Target, the muconolactone isomerase domain-containing protein from Sphingobacteriales bacterium UPWRP_1: MSLYMIDIQLPDDFTPDFIELIPYQRAHIDQLMNNGKVVSYSLAANRSKLWVIIDADNRREVYDILSGFPIFDYIKPIVSELAFHNHAEHGLLQFSLN
Starting binder, an antibody Fv made of a VH and a VL domain: VH: QVQLVQSGAEVKKPGESLKISCKGSGYTFTDNRVGWVRQKPGKGLEWVGIIFPEQDYTRYSPSFQGLVTFSADKSSSTAYLQWSSLQASDTAIYYCARKGHGEIPFAFDVWGQGTTVTVSS VL: QSVLTQPPSASGTPGQRVTISCSGGSSIIDIRGINWYQQLPATAPKLLIYNGNNRASGVSDRFSGSKSGTSASLAISGLQSVDEADYFCAARDRYSVISLFGGGTKLTVL

Predicted starting complex, target first:
């Protein structure tokens, strides 16, 4: 089990055909988050990039997961295996000393 | 000019191995995925599978899983389709085709001329 | 798994408009559209229409595509004898790279 950072350059122009896929893409990736395969995803403010963290056993599983994305034919993901991933936990930060 | 040029016709016996080639030119080979399509005599088109040459990732149609192997040589811009043991039912024309990207991401925009494979005793 | 269904044949006379239908399961057609390929006798397929209604570069404006729900159509206006060919619809599965082809329609120009 490893974490992978996925760097996705989105199309320069959101054609009507691409726009039609967005609701399906959001539903699909949220489902993958609910089942633990997608740890997180982030969209750039200018909508040029999507970053996804995937929990997978190997790179083949990462590509199997990515190939299921409704938008997959519009993207050429760059996949990097992570040595670690740290983030701030808001719930942990709420454990203040009273 | 973007082209896919396939290796020549093959006549084989059942049980023999075979490797056929598909050479791309006129574009950056690793920018595009390459699909393989079978057409049996007098029949329609069947998707065999796809290879991502840059990522060395392959996906096969369920009907072909375990029966064929794809590979690619990035330095020669060539994709390969191979069988370890041909059957008479493998007799067909095999096309390679490039997946478009950008504006035509779902379609095979450039096709090879096809390689005729005949398997008979 | 999913199947793309086309009529096995179609016909028309020169100058007429002909349509060829393609239908499939909702997981294939409703969001990804349909590609259309022309195969002239003894030649490789050629892309005509991609993603339902977009003409490939260099394709005559006599060819057009449309989609509605789980159905798609290829239309050929001003039918010519050179249009006599096999026509295949194709789509990609919604959640995989698996592609499907319809059974093909043999168009005869009378």
């Amino acid at each position: 089990m490893s974490l992978y950072m996925i760097d996705i350059q989105l199309p320069d122009d959101f054609t009507p055909d691409f726009i039609e896929l967005i609701p399906y893409q959001r539903a699909h990736i949220d489902q993958l988050m609910n089942n633990g395969k997608v740890v997180s995803y982030s969209l750039a403010a200018n909508r040029s990039k999507l970053w996804v963290i995937i929990d997978a056993d190997n790179r083949r599983e990462v590509y199997d997961i990515l190939s299921g994305f409704p938008i997959f034919d519009y993207i050429k993901p760059i996949v990097s295996e992570l040595a670690f991933h740290n983030h701030a936990e808001h719930g942990l930060l709420q454990f203040s000393l009273n | 000019q973007v082209q896919l040029v396939q290796s020549g016709a093959e006549v084989k016996k059942p049980g023999e191995s075979l490797k056929i080639s598909c050479k791309g030119s006129g574009y950056t080979f690793t920018d595009n995925r390459v699909g393989w399509v079978r057409q049996k005599p007098g029949k329609g088109l069947e998707w065999v599978g796809i290879i991502f040459p840059e990522q060395d990732y392959t996906r096969y149609s369920p009907s072909f899983q375990g029966l064929v192997t794809f590979s690619a040589d990035k330095s020669s811009s060539t994709a390969y389709l191979q069988w370890s043991s041909l059957q008479a039912s493998d007799t067909a024309i095999y096309y390679c085709a490039r997946k478009g990207h950008g504006e035509i991401p779902f379609a095979f925009d450039v096709w090879g001329q096809g390689t005729t494979v005949t398997v008979s005793s | 798994q999913s199947v793309l269904t086309q009529p096995p044949s179609a016909s028309g006379t020169p100058g007429q408009r002909v349509t060829i239908s393609c239908s499939g399961g909702s997981s294939i057609i409703d969001i990804r559209g349909i590609n259309w390929y022309q195969q002239l006798p003894a030649t490789a397929p050629k892309l005509l229409i991609y993603n339902g209604n977009n003409r490939a570069s260099g394709v005559s404006d006599r060819f057009s595509g449309s989609k509605s729900g789980t159905s798609a159509s290829l239309a050929i206006s001003g039918l010519q004898s050179v249009d006599e060919a096999d026509y295949f619809c194709a789509a990609r599965d919604r959640y995989s790279v698996i592609s499907l082809f319809g059974g093909g329609t043999k168009l005869t120009v009378l």

The site was built mostly from helices. One stretch offered Asp17, Glu20, Leu21, Tyr24 and His28; a second offered Arg60, Tyr63, Asp64, Ser67 and Gly68. Phe69 and Pro70 followed in a loop, then Phe72, Asp73 and Tyr74, and last a loop with Ile75, Lys76 and Pro77. It was a mixed surface: aromatic rings and a proline for greasy contacts, acids at 17, 20, 64 and 73, and bases at 60 and 76.

VH lay over the second helix and the stretch from Phe72 to Lys76. VL covered the first helix and Pro70, and also reached Asp73. Binder residues are numbered sequentially along each chain.

All the structures and outcomes here came out of a structure prediction model, and no experiment has checked them. Each design was made from the working design, meaning the best one so far, and was compared with it.

Design 1: VH Tyr57 and VH Phe106

The swaps were asparagine in place of VH Tyr57 and leucine in place of VH Phe106. The binder with both should bind the target far less avidly than the working design, by prediction, so neither was kept. Tyr57, in CDR-H2, had packed against the target's Arg60, Tyr63 and Asp64 and hydrogen-bonded to Asp64. Phe106, in CDR-H3, had rested on Asp73. The new complex could not be placed reliably, so its contacts can't be read. Asparagine is small and has no ring, which may have left Tyr57's patch uncovered, but the two swaps were not separated.

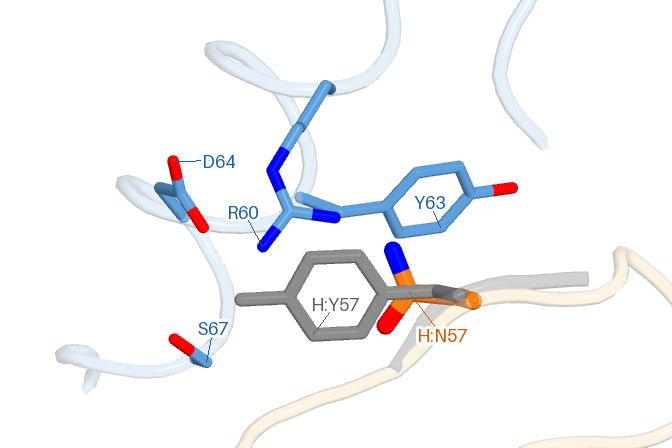
Asparagine in place of VH Tyr57, laid onto the earlier design's pose, near target Arg60, Tyr63, Asp64 and Ser67; the old side chain is gray, the new one orange and the target blue. Throughout, dashed lines are the polar contacts of just the one model drawn; the description keeps to bonds found in a majority of the models.

Design 2: VL Ile31

The one swap was lysine in place of VL Ile31. Carrying it, the binder was predicted to bind much worse than the working design, which stayed unchanged. Ile31, in CDR-L1, had nestled against the target's Leu21 and Tyr24. With lysine the model found no dependable arrangement of the two partners. The likely reason is that a charged side chain is a poor match for a greasy patch, and here no second swap clouds the reading.

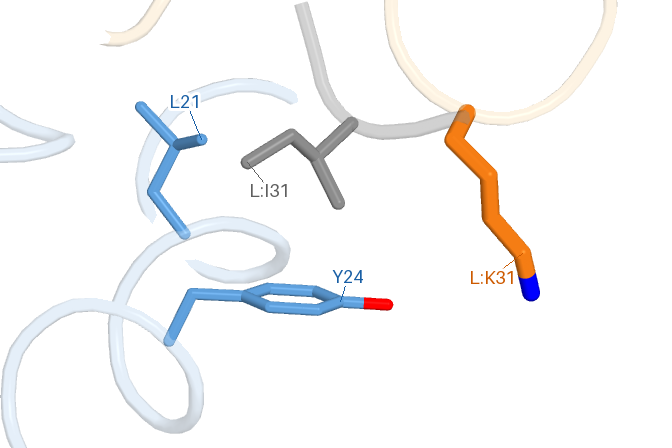
Lysine in place of VL Ile31, near target Leu21 and Tyr24.

Design 3: VH Asp31 and VH Tyr57

This design paired tyrosine in place of VH Asp31 with phenylalanine in place of VH Tyr57. With the pair, the binder was expected to bind much less tightly, and the working design stood. Asp31, in CDR-H1, had used its backbone to hydrogen-bond to the target's Lys76. Tyr57 had its packing on the second helix and its hydrogen bond to Asp64. No reliable pose came back. Phenylalanine keeps the ring but has no hydroxyl, so losing the bond to Asp64 may have mattered; the swap at Asp31 could equally be to blame.

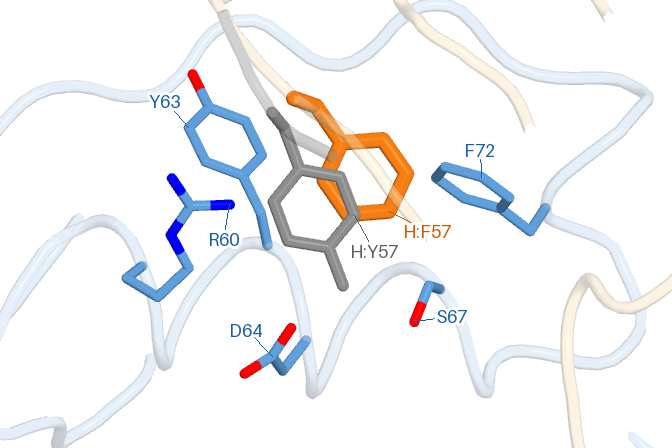
Phenylalanine in place of VH Tyr57, near target Arg60, Tyr63, Asp64, Ser67 and Phe72.

Design 4: VH Gln55

Arginine went in place of VH Gln55, alone. The binder with this swap should bind the target far less avidly than the working design, according to the model, and it was dropped. Gln55, in CDR-H2, had lain against the target's Tyr63. The prediction for the arginine version was too uncertain to show what replaced that contact. One possible reason is charge: arginine is positive, and the target's Lys76 is in the same neighborhood.

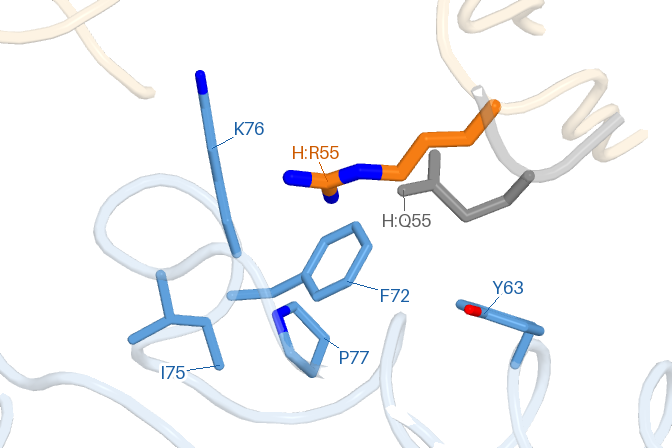
Arginine in place of VH Gln55, near target Tyr63, Phe72, Ile75, Lys76 and Pro77.

Design 5: VL Tyr95

Phenylalanine replaced VL Tyr95, a swap that removes only a hydroxyl. Carrying it, the binder was predicted to bind about like the working design, which was kept. Tyr95, in CDR-L3, had packed on the target's His28 and Pro70. Phenylalanine held on to His28 but lost the contact with Pro70. The aromatic ring probably does most of the work here, with the hydroxyl adding little.

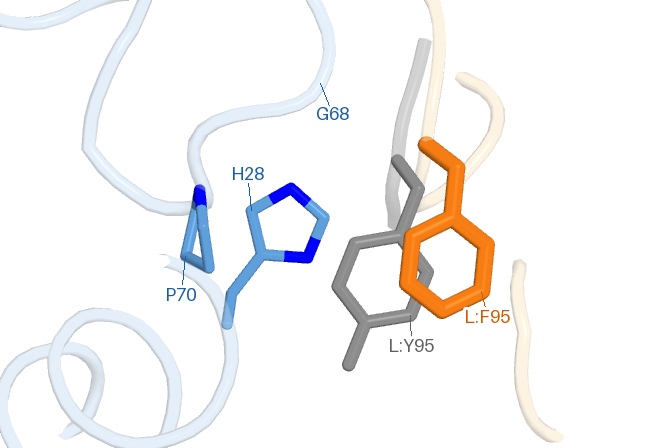
Phenylalanine in place of VL Tyr95, near target His28, Gly68 and Pro70.

Design 6: VL Arg32 and VL Arg92

Two VL arginines changed together: lysine in place of Arg32 and tryptophan in place of Arg92. With both swaps, the binder was expected to bind about as tightly as before, and the working design was not replaced. Both arginines had formed salt bridges with the target's Asp73; Arg32, in CDR-L1, also hydrogen-bonded to the backbone of Pro70, and Arg92, in CDR-L3, to that of Ser67. Lysine made no lasting contact. Tryptophan kept the bond to Ser67 and packed on it. VL Tyr95 lost its contacts with His28 and Pro70, while VH Arg59 gained a salt bridge with Asp64. Gains elsewhere may have paid for the lost charge pairs.

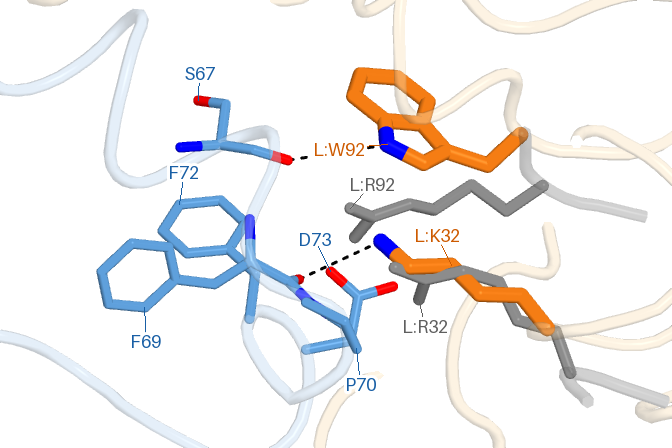
Lysine in place of VL Arg32 and tryptophan in place of VL Arg92, near target Ser67, Phe69, Pro70, Phe72 and Asp73.

Design 7: VH Arg59 and VH Lys99

Here leucine took the place of VH Arg59, and glycine that of VH Lys99. The binder with these swaps should bind the target about as avidly as the working design, the model suggested, so nothing was carried forward. Arg59, in CDR-H2, had only grazed the target's Ser67, and Lys99, in CDR-H3, had only grazed Asp73. Leucine packed on Ser67, and glycine touched nothing steadily. VH Arg33 lost its packing on Phe72 and its bond to the backbone of Ile75, while VH Thr58 gained a hydrogen bond to Arg60. Both edited side chains had contributed little, which may be why the change was small overall.

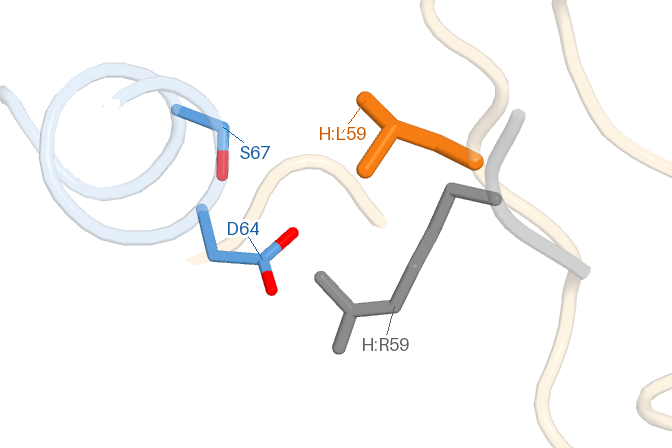
Leucine in place of VH Arg59, near target Asp64 and Ser67.

Design 8: VH His101 and VL Ser96

The swaps were leucine in place of VH His101 and valine in place of VL Ser96. Carrying them, the binder was predicted to bind much worse than the working design, and both were left behind. His101, in CDR-H3, had packed on the target's Lys76; Ser96, in CDR-L3, had lightly touched Ser67 and Gly68. The complex could not be placed with any certainty. Both swaps put a greasy side chain where a polar one had been, but the contacts do not show which one did the harm.

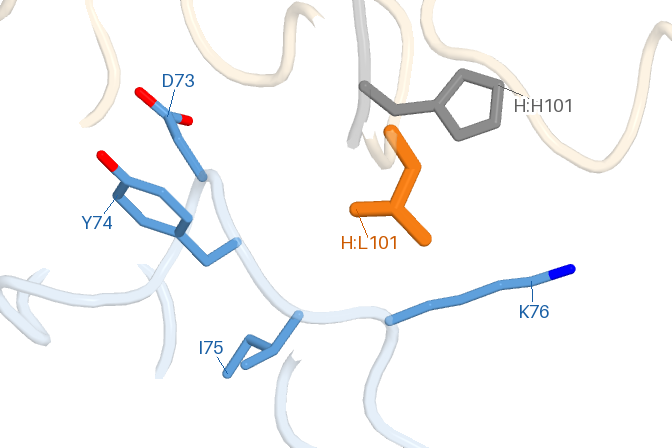
Leucine in place of VH His101, near target Asp73, Tyr74, Ile75 and Lys76.

Design 9: VH Pro105

Histidine went in place of VH Pro105, with no other change. With this swap, the binder was expected to bind much less tightly, so the proline stayed. Pro105, in CDR-H3, had packed on the target's Asp73 and Tyr74. The model no longer settled on a trustworthy complex. Histidine is larger and more polar than proline, and it may not have fitted the same space.

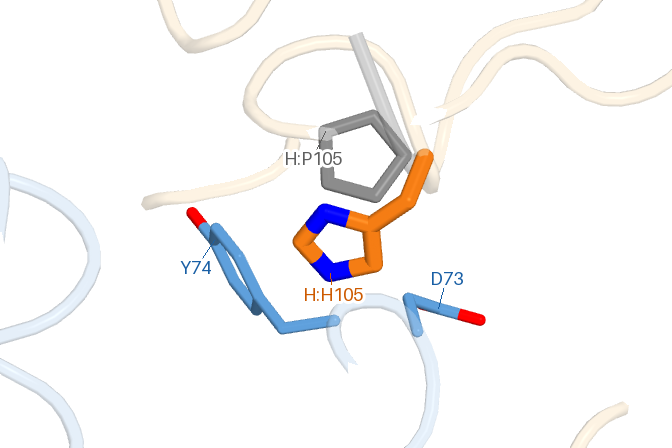
Histidine in place of VH Pro105, laid onto the earlier design's pose, near target Asp73 and Tyr74.

Design 10: VH Phe52 and VL Tyr95

This time histidine replaced VH Phe52 and aspartate replaced VL Tyr95. The binder with the two swaps should bind the target far less avidly than the working design, by the model's estimate, and neither was adopted. Phe52, in CDR-H2, had packed on the target's Phe72, and Tyr95 on His28 and Pro70. No usable pose was returned. Aspartate is charged and has no ring, so it could not have replaced tyrosine's packing, though the swap at Phe52 may share the blame.

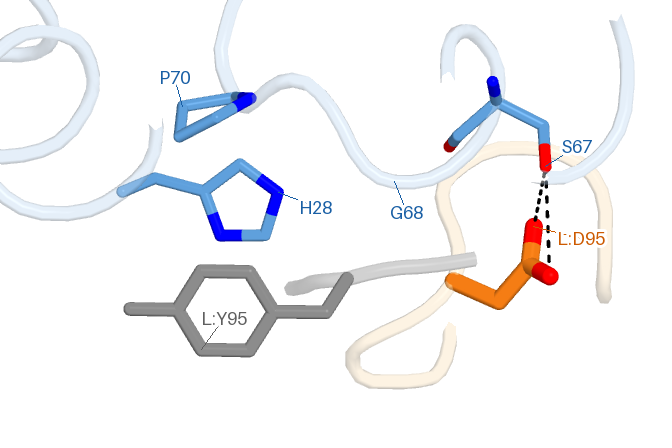
Aspartate in place of VL Tyr95, near target His28, Ser67, Gly68 and Pro70.

Design 11: VH Arg33 and VL Val97

Leucine stood in place of VH Arg33, and asparagine in place of VL Val97. Carrying both, the binder was predicted to bind much worse than the working design, which was kept. Arg33, in CDR-H1, had packed on the target's Phe72, paired its charge with Asp73 and hydrogen-bonded to the backbone of Ile75. Val97, in CDR-L3, had packed on Ser67 and Phe72. The prediction gave no firm complex to inspect. Leucine cannot pair with an acid, which may explain part of the loss; the swap at Val97 was not tested apart from it.

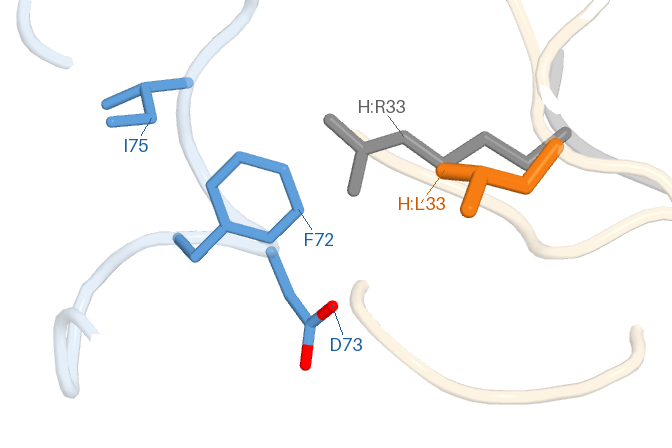
Leucine in place of VH Arg33, laid onto the earlier design's pose, near target Phe72, Asp73 and Ile75.

Design 12: VH Phe52 and VH Phe106

Two phenylalanines changed: leucine in place of VH Phe52 and glycine in place of VH Phe106. With these swaps, the binder was expected to bind much more tightly, and both were carried into the working design. Phe52 had packed on the target's Phe72 and Phe106 on Asp73; leucine and glycine only skimmed those same residues. VH Arg33 gained a hydrogen bond to the backbone of Phe72. One new bond hardly accounts for so large a gain, and the contacts don't show which swap mattered more.

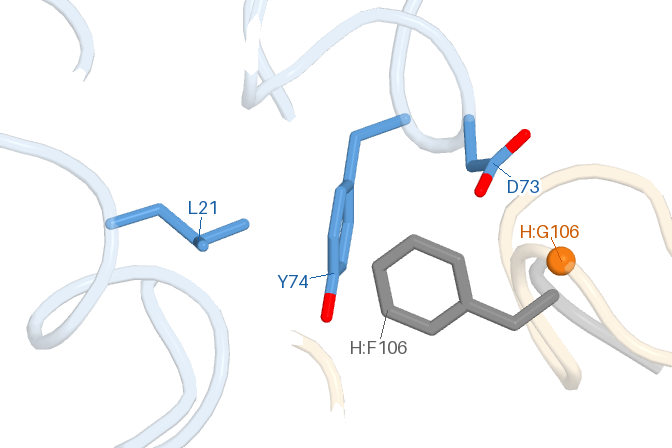
Glycine in place of VH Phe106, near target Leu21, Asp73 and Tyr74.

Design 13: VH Gln55 and VH His101

Two acids came in: glutamate in place of VH Gln55 and aspartate in place of VH His101. The binder with both should bind the target more avidly than the working design, the model predicted, so both were carried forward. Glutamate kept the packing on the target's Tyr63. Aspartate gave up histidine's contact with Lys76 and made no steady one of its own. VH Thr30 gained a hydrogen bond from its backbone to Lys76, while VL Arg92 stopped packing on Asp73. Added negative charge may suit the surroundings of Lys76, but the swaps were not separated.

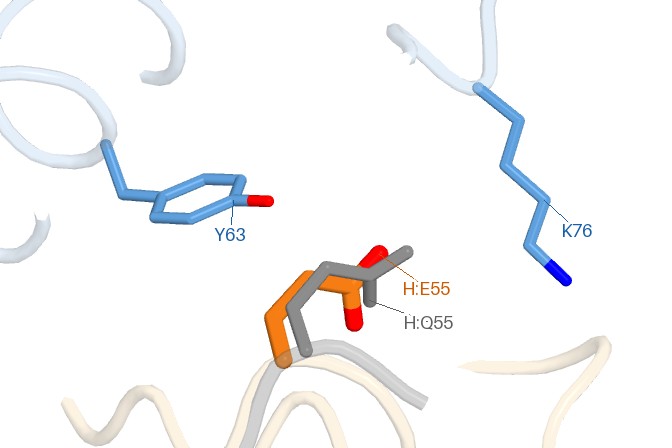
Glutamate in place of VH Gln55, near target Tyr63 and Lys76.

Design 14: VH Gly102 and VL Arg32

Tyrosine replaced VH Gly102, and lysine replaced VL Arg32. Carrying this pair, the binder was predicted to bind worse than the working design, and neither swap was kept. Gly102, in CDR-H3, had brushed the target's Tyr74, and tyrosine packed on it fully. Arg32 had been packing on Pro70; lysine only grazed Pro70 and Phe69. The backbone of VH Asp31 gained a bond to Lys76, but VL Tyr95 lost His28. The weaker hold on the VL side may have outweighed what VH gained.

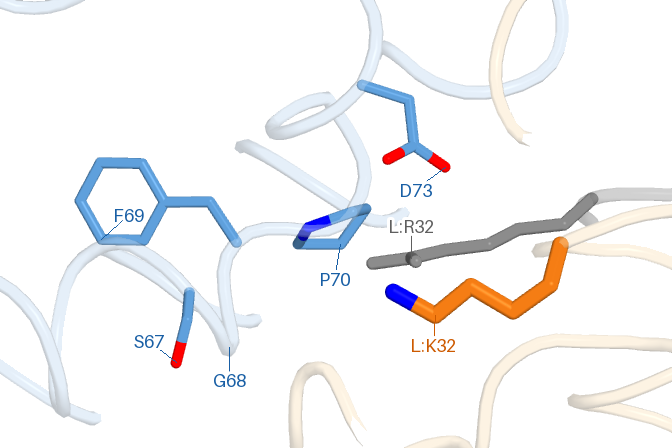
Lysine in place of VL Arg32, near target Ser67, Gly68, Phe69, Pro70 and Asp73.

Design 15: VH Pro105 and VL Ser96

The swaps were asparagine in place of VH Pro105 and methionine in place of VL Ser96. With them, the binder was expected to bind much less tightly, and the working design was unchanged. Asparagine still packed on the target's Asp73 and Tyr74, while methionine lost serine's light touch on Ser67 and Gly68. VH Arg59 and VH Lys99 gained salt bridges with Asp64 and Asp73, yet VL Tyr95 let go of both His28 and Pro70. These contacts do not explain so large a drop.

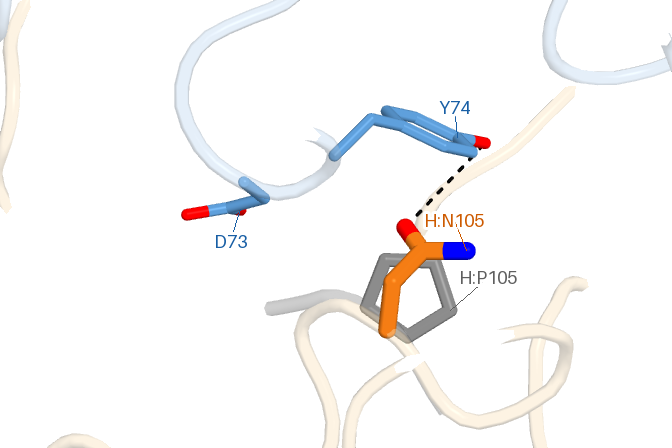
Asparagine in place of VH Pro105, near target Asp73 and Tyr74.

Design 16: VH Arg59 and VL Ser96

Two mild swaps were joined: lysine in place of VH Arg59 and threonine in place of VL Ser96. The binder with them should bind the target less avidly than the working design, by prediction, so both were set aside. Lysine brushed the target's Asp64 instead of Ser67, and threonine touched Ser67 and Gly68 as lightly as serine had. The losses were elsewhere: VH Leu52 no longer packed on Phe72, nor VL Tyr95 on His28 and Pro70. Why such small swaps would disturb those residues is not clear from the contacts.

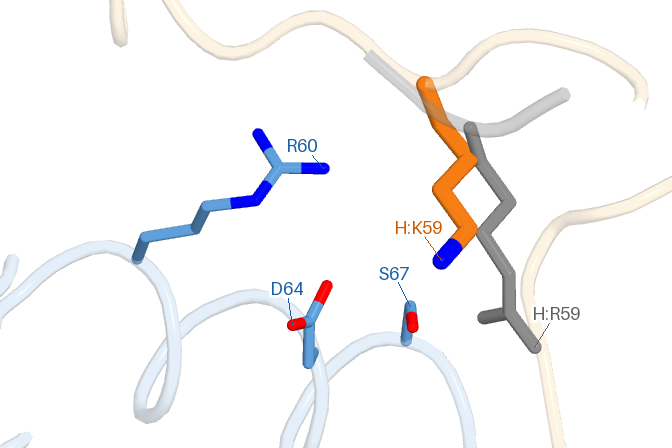
Lysine in place of VH Arg59, near target Arg60, Asp64 and Ser67.

Design 17: VL Arg94

Leucine went in place of VL Arg94, on its own. Carrying it, the binder was predicted to bind better than the working design, and the swap was kept. Arg94, in CDR-L3, had packed on the target's Tyr24. Leucine kept that contact and added one with Pro70. A greasy side chain probably suits this greasy spot better than a charged one, and as the only swap, it can take the credit.

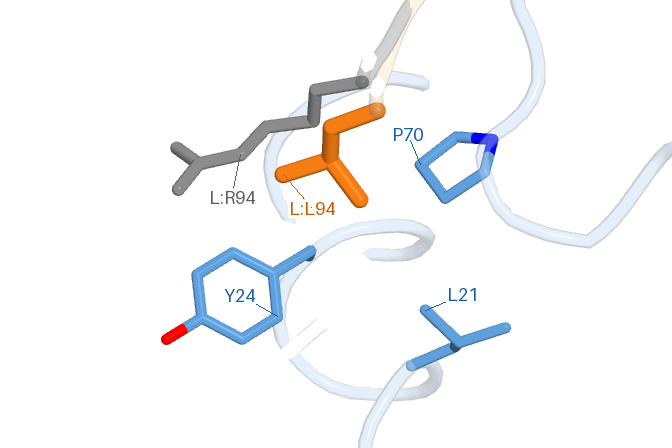
Leucine in place of VL Arg94, near target Leu21, Tyr24 and Pro70.

The best design

Design 17 was the best overall, predicted to bind far better than the starting binder. It carried five swaps: in VH, leucine at 52, glutamate at 55, aspartate at 101 and glycine at 106; in VL, leucine at 94.

Best design: VH: QVQLVQSGAEVKKPGESLKISCKGSGYTFTDNRVGWVRQKPGKGLEWVGIILPEEDYTRYSPSFQGLVTFSADKSSSTAYLQWSSLQASDTAIYYCARKGDGEIPGAFDVWGQGTTVTVSS VL: QSVLTQPPSASGTPGQRVTISCSGGSSIIDIRGINWYQQLPATAPKLLIYNGNNRASGVSDRFSGSKSGTSASLAISGLQSVDEADYFCAARDLYSVISLFGGGTKLTVL

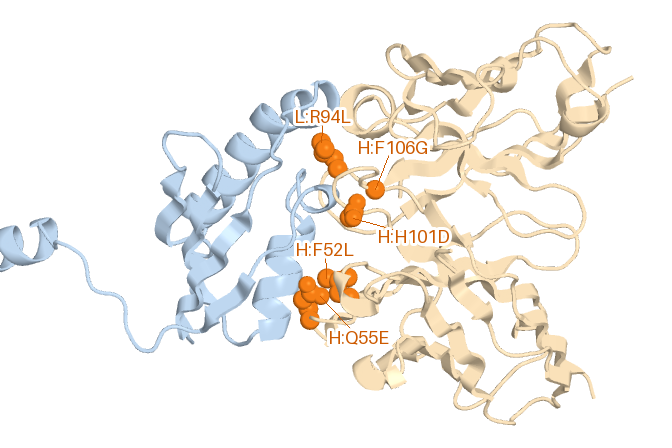
The whole final complex, with the target pale blue, the binder pale orange and the side chains that differ from the start as orange spheres.

What this target wants from a binder

On the VL side, the predictions favored greasy side chains against Leu21, Tyr24 and Pro70. Isoleucine at 31 and leucine at 94 fitted that patch, and lysine at 31 was costly by itself. Position 95 wanted an aromatic ring over His28 and Pro70: phenylalanine did about as well as tyrosine, while aspartate failed in company with another swap.

On the VH side, Tyr57 packed on the second helix and bonded to Asp64. Both replacements failed, though each came with a second swap, so keeping the tyrosine is the cautious choice. Position 55 accepted glutamine or glutamate against Tyr63, but not arginine. Pro105 is best left alone: histidine failed there alone, and asparagine failed with a partner.

Asp73 drew arginines from both chains. VH Arg33 seems worth keeping, although its only replacement was tested alongside another. VL Arg32 and Arg92 looked more flexible, since changing both at once cost little in the starting binder.

Large side chains were not always better. Leucine at VH 52 and glycine at VH 106 arrived together with the largest predicted gain. Finally, the predictions advise against placing positive charge on the greasy VL patch or at VH 55, and against casual changes at VL Ser96, where all three replacements sat in pairs that scored lower, never alone.